# A nanobody against YceK, substitution by substitution

The target is the HTH-type transcriptional regulator YceK: MNIKQQNKKQVLVPMLKALADETRLDIVRTLRDTPGELSCGDIGERMSIAKSTASYHFRTLREAGLISTRKDIRTKYVSLRRDVFDEYLPGFLDSL

Our starting nanobody is: EVQLVESGGGLVQAGGSLRLSCVASGIIVEKRELAWYRQPPGNERDWVATIYKDEPRYADSVKGRFTVSRDNAKNTLYLQMNSLEPEDTATYYCWDLKNEIWGQGTLVTVSS

Computed backbone of the complex, before any changes:
């Protein structure tokens, strides 16, 4: 087993666990359809979820490598890691 | 160690053009999802453009005027800025989505 195969096995299960949630799938759909980024506040509002619940979902997706986050002064923004989906879950975003 | 170094900023008159560069080390630009952001004076950073493979995406405010591209041999990301307006005045940053790393920025000032 080469290093590339070992790395893929090590990351795939956490990714699938992070995606096994309807709210997180809806977050991914929203980001897929957005050209750039959205604030965490905008996503939380769209999803009608409590702030602490939204933060948990974003952290779960980020820890699985599926989104990038950046913080500017008072606002946290999220964007989709299209490269990660393309490499590890090819076709997933299109079928979602 | 991942580093992003922006350059090419300067003073330009409205209607003018500039090309910004972001030289990367520690990553391969060809395979990376990279973005340009800008921070107008006294404001938060705003997304400008992202490129993944050969598929660029742009903020509405710059569509048709700005072009993101890369030179894989030089491991460099570019932002060609045409028809510049005073509202484009900002420090421009390169951003690596995977490592969540900024460059130091390059200042663009557009005078009327």
């Amino acid at each position: 087993m080469n290093i590339k195969q070992q790395n893929k096995k090590q990351v795939l299960v956490p990714m699938l666990k992070a995606l096994a949630d309807e709210t997180r799938l809806d977050i991914v759909r929203t980001l897929r359809d957005t050209p750039g980024e959205l604030s965490c506040g905008d996503i939380g509002e769209r999803m009608s979820i409590a702030k602490s619940t939204a933060s948990y979902h974003f952290r779960t997706l980020r820890e699985a490598g599926l989104i990038s986050t950046r913080k500017d002064i008072r606002t946290k923004y999220v964007s989709l890691r299209r490269d990660v989906f393309d490499e590890y879950l090819p076709g997933f975003l299109d079928s979602l | 160690e991942v580093q992003l170094v922006e350059s090419g900023g300067g003073l330009v008159q409205a209607g003018g053009s500039l090309r910004l560069s972001c030289v990367a080390s520690g990553i391969i630009v060809e395979k990376r999802e990279l973005a340009w952001y800008r921070q107008p004076p006294g404001n938060e950073r705003d997304w400008v453009a992202t490129i993944y493979k050969d598929e660029p995406r742009y903020a509405d405010s710059v569509k048709g005027r700005f072009t993101v591209s890369r030179d894989n041999a030089k491991n460099t990301l570019y932002l060609q800025m045409n028809s510049l307006e005073p509202e484009d005045t900002a420090t421009y940053y390169c951003w690596d989505l995977k490592n969540e790393i900024w460059g130091q920025g390059t200042l663009v000032t557009v005078s009327s």

The site on YceK includes strand residues from S68 to L80, a loop at P35 to E37, and a charged stretch holding R81, R82, D83 and D86. The nanobody's CDR1 and CDR2 face the charged stretch, CDR3 lies along the strands and reaches target R62, and framework residues cover the loop and target R70 and D72.

Every structure and binding effect here is computed, and none is measured. Numbering runs sequentially along each chain, without an antibody scheme. Each mutant is compared with the parent sequence, meaning the best nanobody so far.

## The charged stretch and the neighbouring strands

Problem: With E to Q at position 33 and K to E at position 98, is binding tightened or loosened? E33 hydrogen-bonds to the backbone of target R82, close to D83, while K98 rests against target R81.

Solution: Tightened, by the look of the prediction, and this mutant becomes the parent sequence. Q33 hydrogen-bonds to the target backbone at L80, R82 and D83. E98 forms a salt bridge with target R81, though it lies near acidic D83. Each substitution removes a like-charge pairing, so we cannot credit either alone.

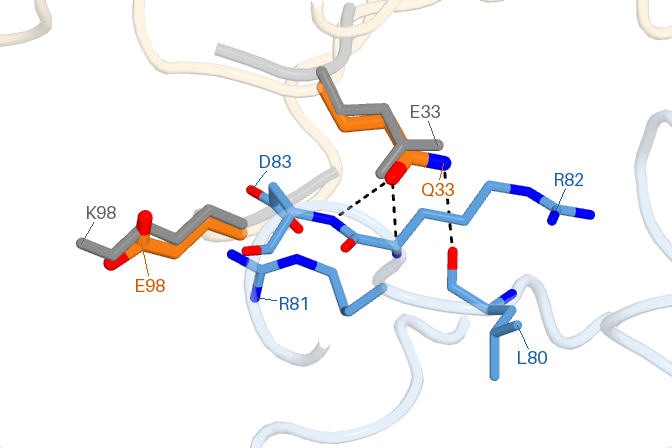
Positions 33 (E to Q) and 98 (K to E) appear with old side chains gray, new ones orange, and target L80 to D83 blue. Here and below, any dashes link polar atoms that lie close in one sampled model; only those that persist from model to model count as bonds in the text.

Problem: L97 touches target S68 and R81, and its backbone hydrogen-bonds to S68. Does L to T at position 97 improve complementarity?

Solution: No, predicted binding worsens greatly. T97 keeps the backbone bond and the R81 contact, but is probably too short to lie against S68.

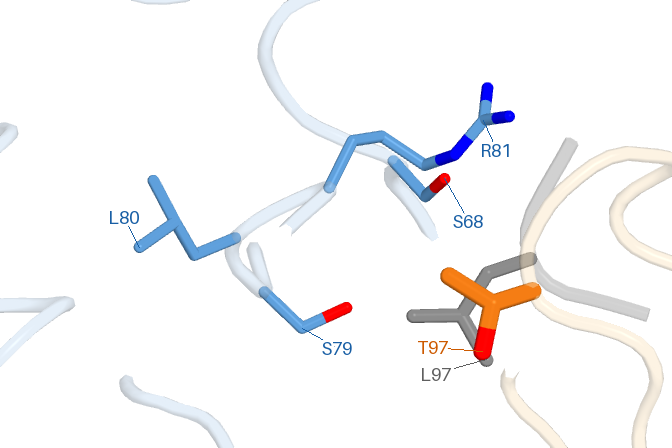
L to T at position 97 appears with target S68 and S79 to R81.

Problem: Q33 bonds to the target backbone at L80, R82 and D83. Tell me whether Q to N at position 33 leaves binding better or worse.

Solution: Far worse, as modelled, and the nanobody cannot be placed reliably. An amide on a chain one carbon shorter may fail to reach that backbone.

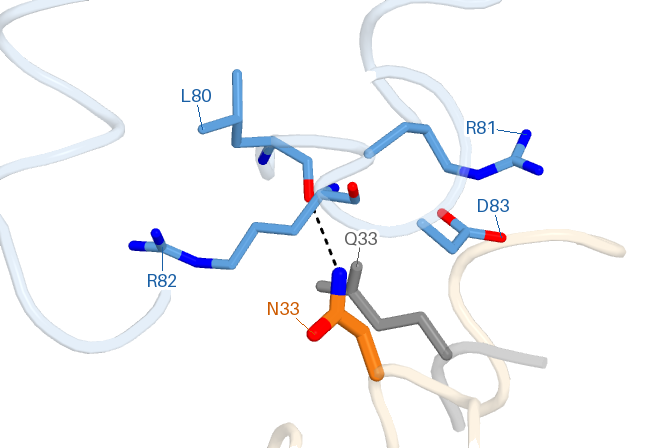
Q to N at position 33 appears with target L80 to D83.

Problem: Y52 lies against target R82, D83 and D86, hydrogen-bonding to D86. Quick check on Y to R at position 52: gain, loss, or wash?

Solution: A large predicted loss. R52 touches the same residues and forms a salt bridge with D86, but a positive charge beside target R82 may outweigh that benefit.

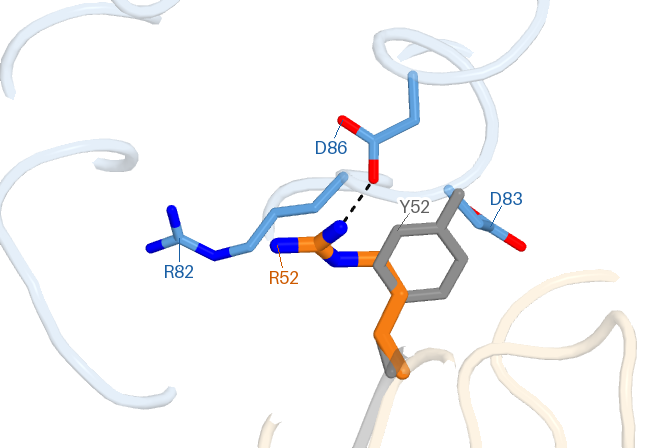
Y to R at position 52 appears with target R82, D83 and D86.

Problem: L97 leans on target S68 and R81. With L to G at position 97, is binding tightened or loosened?

Solution: Loosened, the prediction says. Only the backbone bond to S68 survives here, and nanobody Q33 and E44 also lose hydrogen bonds. A side chain at 97 may help seat the wider interface, though the contacts do not explain why glycine costs less than threonine.

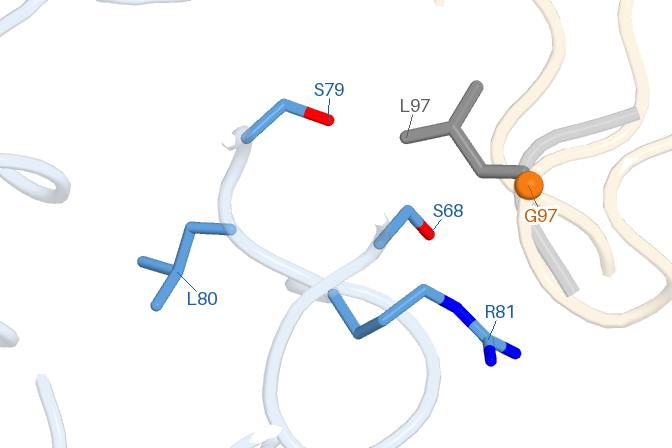
L to G at position 97 appears with target S68 and S79 to R81.

Problem: E100 makes a salt bridge with target R62 and a hydrogen bond to the T69 backbone. Does E to I at position 100 improve the fit?

Solution: No, computed binding is much worse, with no dependable bound arrangement. A hydrocarbon side chain can make neither interaction, which is the likely cause.

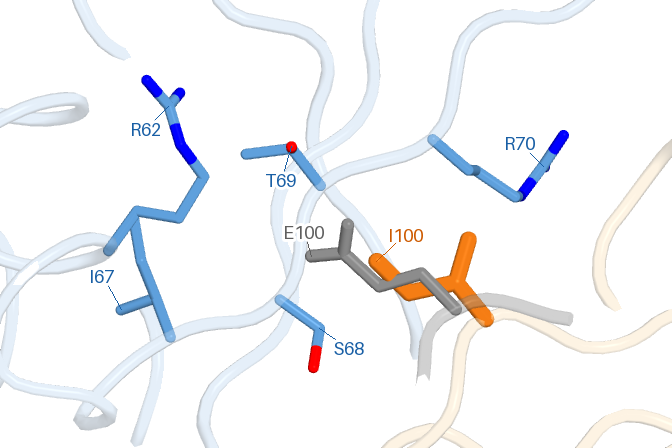
E to I at position 100 appears with target R62 and I67 to R70.

Problem: L97 offers target S68 and R81 a nonpolar surface. Does L to K at position 97 leave binding better or worse than in the parent sequence?

Solution: Worse, by prediction. K97 keeps those contacts and adds a hydrogen bond to target S79, while nanobody Q33 and W47 lose some packing. Its positive charge may sit poorly beside R81.

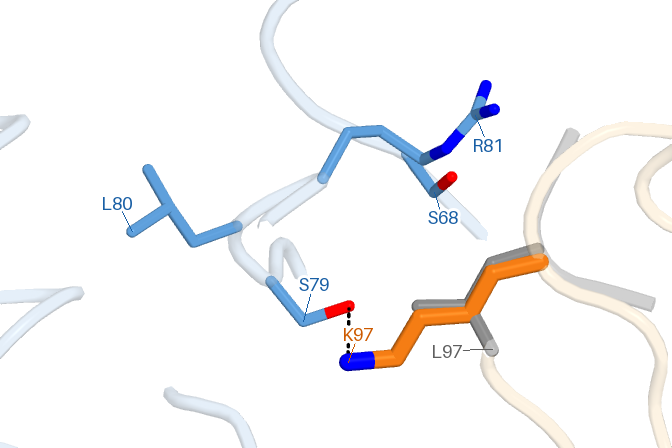
L to K at position 97 appears with target S68 and S79 to R81.

Problem: W95 rests on target R70, and L97 on target S68 and R81. Take W to E at position 95 with L to I at position 97: gain, loss, or wash?

Solution: A large computed loss, leaving no trustworthy complex to inspect. Removing the broad ring could be responsible, as could branching near the backbone at 97, and this mutant cannot separate them.

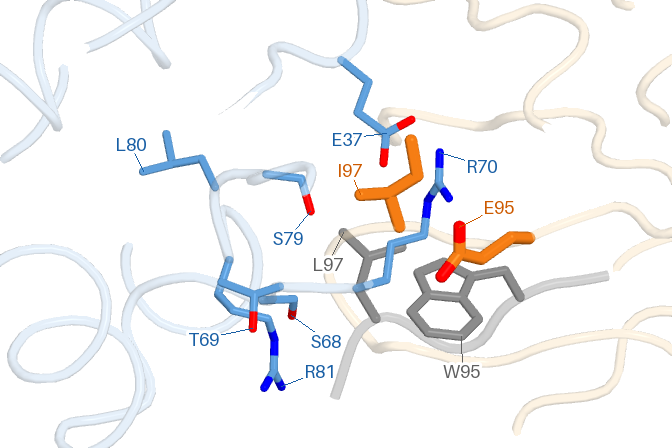
Positions 95 (W to E) and 97 (L to I) appear with target residues including S68, R70 and R81.

## Around target R82 and S68

Problem: E55, in CDR2, has no lasting contact with the target. With E to D at position 55, is binding tightened or loosened?

Solution: Tightened, as modelled, and D55 joins the parent sequence. It forms a salt bridge with target R82. Since the charge is unchanged, the shorter side chain presumably positions its carboxylate better.

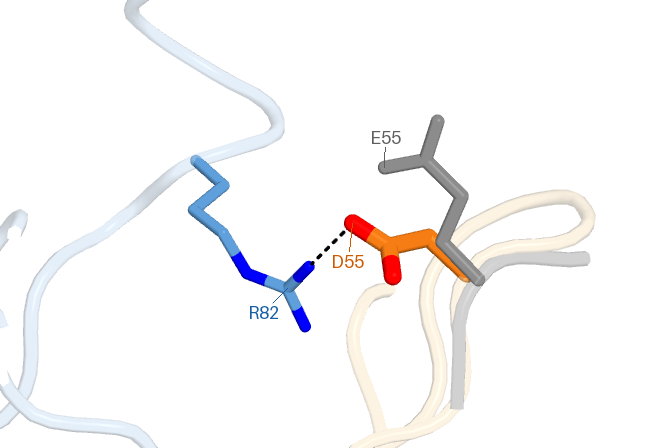
E to D at position 55 appears with target R82.

Problem: W95 lies against target R70. Does W to Y at position 95 improve complementarity?

Solution: No, predicted binding worsens. Y95 gains a hydrogen bond to target S68 but gives up R70, suggesting that a broad ring against the arginine is worth more.

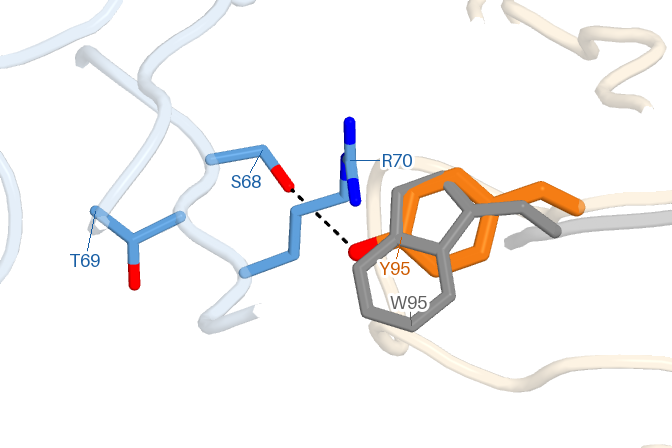
W to Y at position 95 appears with target S68 to R70.

Problem: In this parent sequence, L97 contacts only target S68. Tell me whether L to K at position 97 now leaves binding better or worse.

Solution: Far worse, by computation. K97 again reaches target S79 and R81, while nanobody Q33, W47 and R57 lose some packing. Repulsion from R81 remains a plausible cause.

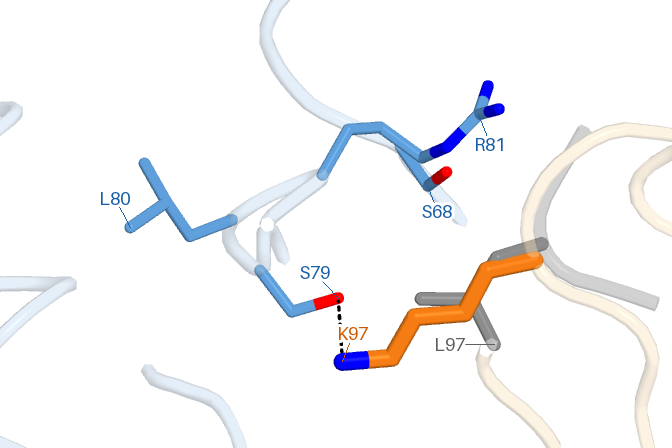
L to K at position 97 appears with target S68 and S79 to R81.

Problem: E100 pairs with target R62 and bonds to the T69 backbone. Quick check on E to Q at position 100: gain, loss, or wash?

Solution: A heavy predicted loss. Q100 keeps the T69 bond and adds one to target S68, but the salt bridge goes, along with some packing by nanobody Q33 and L97. The side chains are similar in size, so charge is probably what matters.

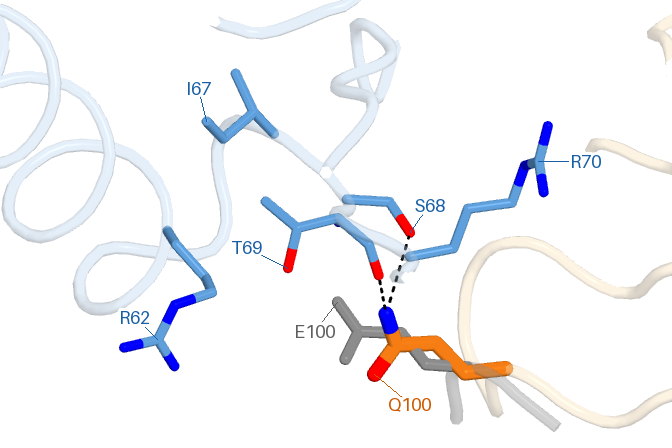
E to Q at position 100 appears with target R62 and I67 to R70.

Problem: R57 touches target P35 and R82, despite sharing the latter's charge. With R to W at position 57, is binding tightened or loosened?

Solution: Greatly loosened, by the look of the model. W57 touches both residues without the repulsion, so the contacts do not explain this result.

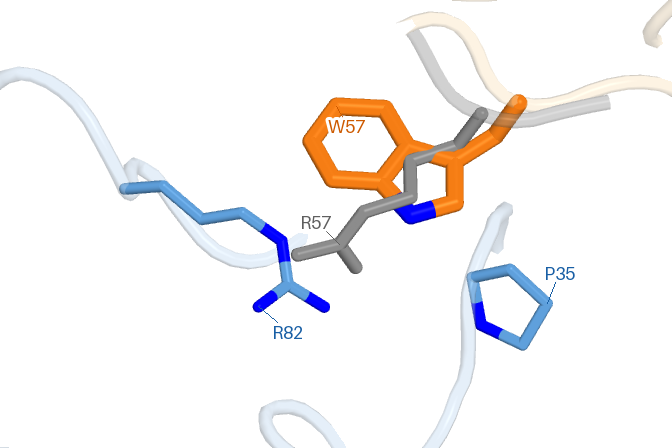
R to W at position 57 appears with target P35 and R82.

Problem: R57 still sits against target P35 and R82. Does R to Y at position 57 improve the fit?

Solution: No, expected binding worsens sharply, although Y57 keeps both contacts. Perhaps this position needs arginine's flexibility, or its charge near nanobody D55.

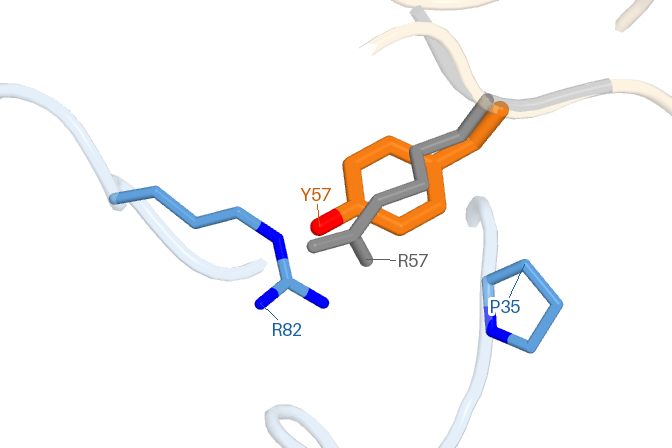
R to Y at position 57 appears with target P35 and R82.

Problem: L97 rests on target S68. Tell me whether L to E at position 97 leaves binding better or worse.

Solution: Much worse, as predicted. E97 keeps the backbone bond and hydrogen-bonds to target S79, but no longer lies against S68. With either charge at 97, a bond to S79 seems poor compensation for replacing a nonpolar side chain.

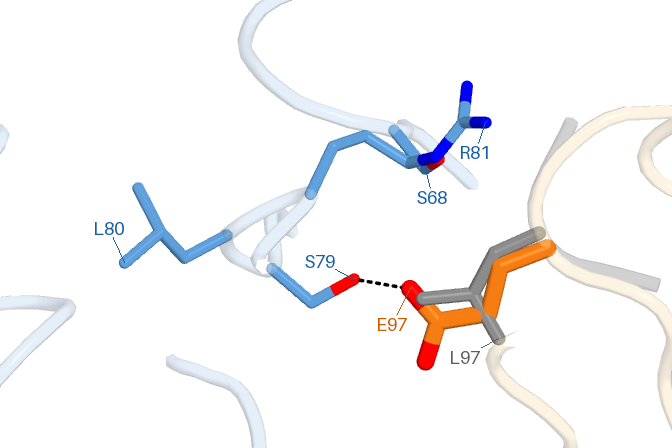
L to E at position 97 appears with target S68 and S79 to R81.

Problem: Y52 spans target R82, D83 and D86. Consider Y to D at position 52: gain, loss, or wash?

Solution: A modelled loss. D52 touches only R82, and nanobody K53 loses its salt bridge to target D86, though R57 and E100 add contacts of their own. A short acid probably suits the two target aspartates poorly.

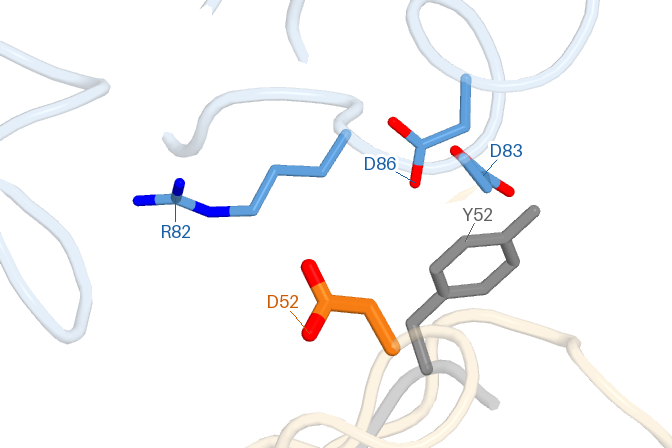
Y to D at position 52 appears with target R82, D83 and D86.

Problem: L97 meets target S68 through both backbone and side chain. With L to Y at position 97, is binding tightened or loosened?

Solution: Tightened, the prediction says, and Y97 enters the parent sequence. It keeps both S68 contacts and also lies against target S79. An uncharged ring likely covers these small strand residues more fully than leucine does.

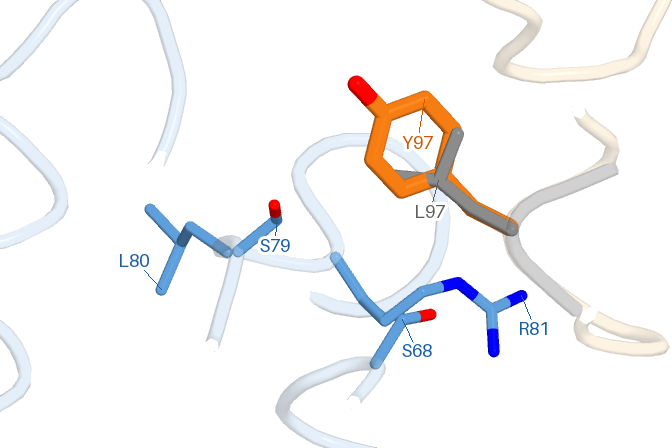
L to Y at position 97 appears with target S68 and S79 to R81.

Problem: R57 now touches target R82, and Y97 covers target S68 and S79. Does R to Y at position 57, with Y to F at position 97, improve complementarity?

Solution: No, computed binding worsens. F97 keeps the tyrosine's contacts and Y57 touches target P35 and R82, but nanobody D55 loses its salt bridge. The earlier Y57 mutant points to position 57, although the missing hydroxyl at 97 is not tested alone.

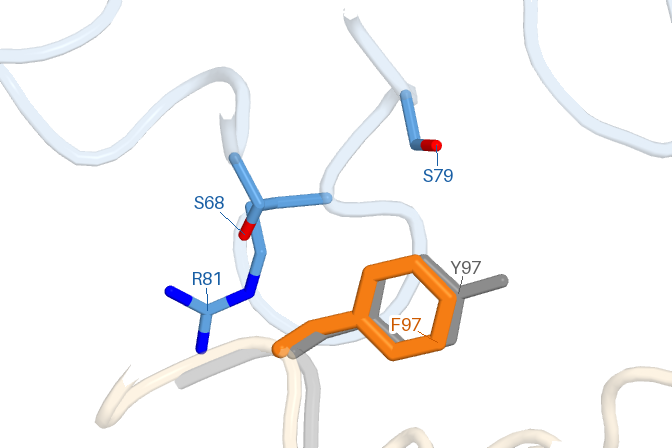
Y to F at position 97 appears with target S68, S79 and R81.

Problem: K31 has no persistent target contact, and E98 forms a salt bridge with target R81. Do K to H at position 31 and E to K at position 98 leave binding better or worse?

Solution: Neither; predicted binding looks about equal, and the parent sequence stays. H31 finds no stable partner, and K98 touches R81 without the salt bridge. This hints that Q33 mattered more in the first mutant, though neither comparison isolates position 98.

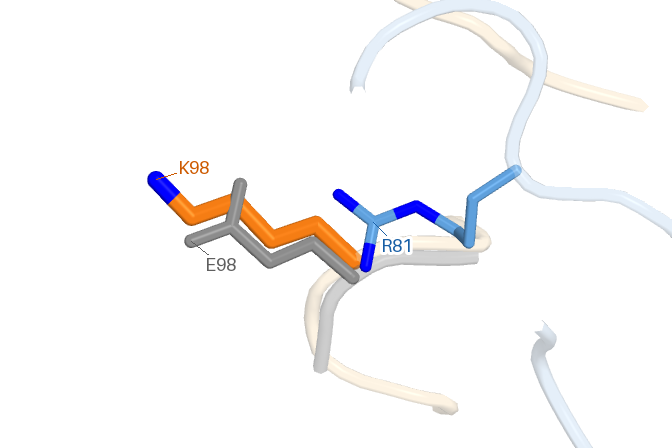
E to K at position 98 appears with target R81.

## The interface as a whole

The best design carries Q33, D55, Y97 and E98, and is predicted to bind far better than the start, with a confidently modelled interface.

Its sequence is: EVQLVESGGGLVQAGGSLRLSCVASGIIVEKRQLAWYRQPPGNERDWVATIYKDDPRYADSVKGRFTVSRDNAKNTLYLQMNSLEPEDTATYYCWDYENEIWGQGTLVTVSS

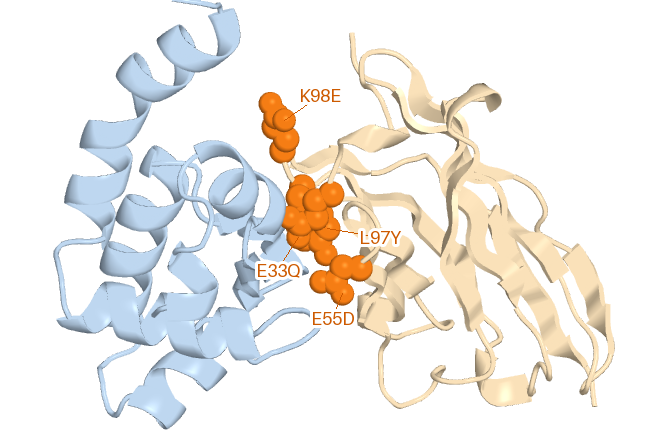
The final complex shows the target in pale blue and the nanobody in pale orange, with substituted side chains as orange spheres.

So what does YceK want? Along its charged stretch, the predictions favor a glutamine at nanobody position 33 to reach the target backbone, a tyrosine at 52 across target R82, D83 and D86, and an aspartate at 55 to pair with R82. Along the strands, they favor tryptophan at 95 against target R70, tyrosine at 97 over target S68 and S79, and glutamate at 100 for target R62. Charge at 98 seems less decisive. Nanobody K53 and framework residues Y37, E44, R45, W47 and W102 also make contacts, but none is varied here.

The predictions argue against shortening position 33, neutralizing 100, shrinking the ring at 95, placing a charge at 52, or putting small or charged residues at 97. They also favor keeping R57 over an aromatic replacement, despite its like-charged neighbour on the target.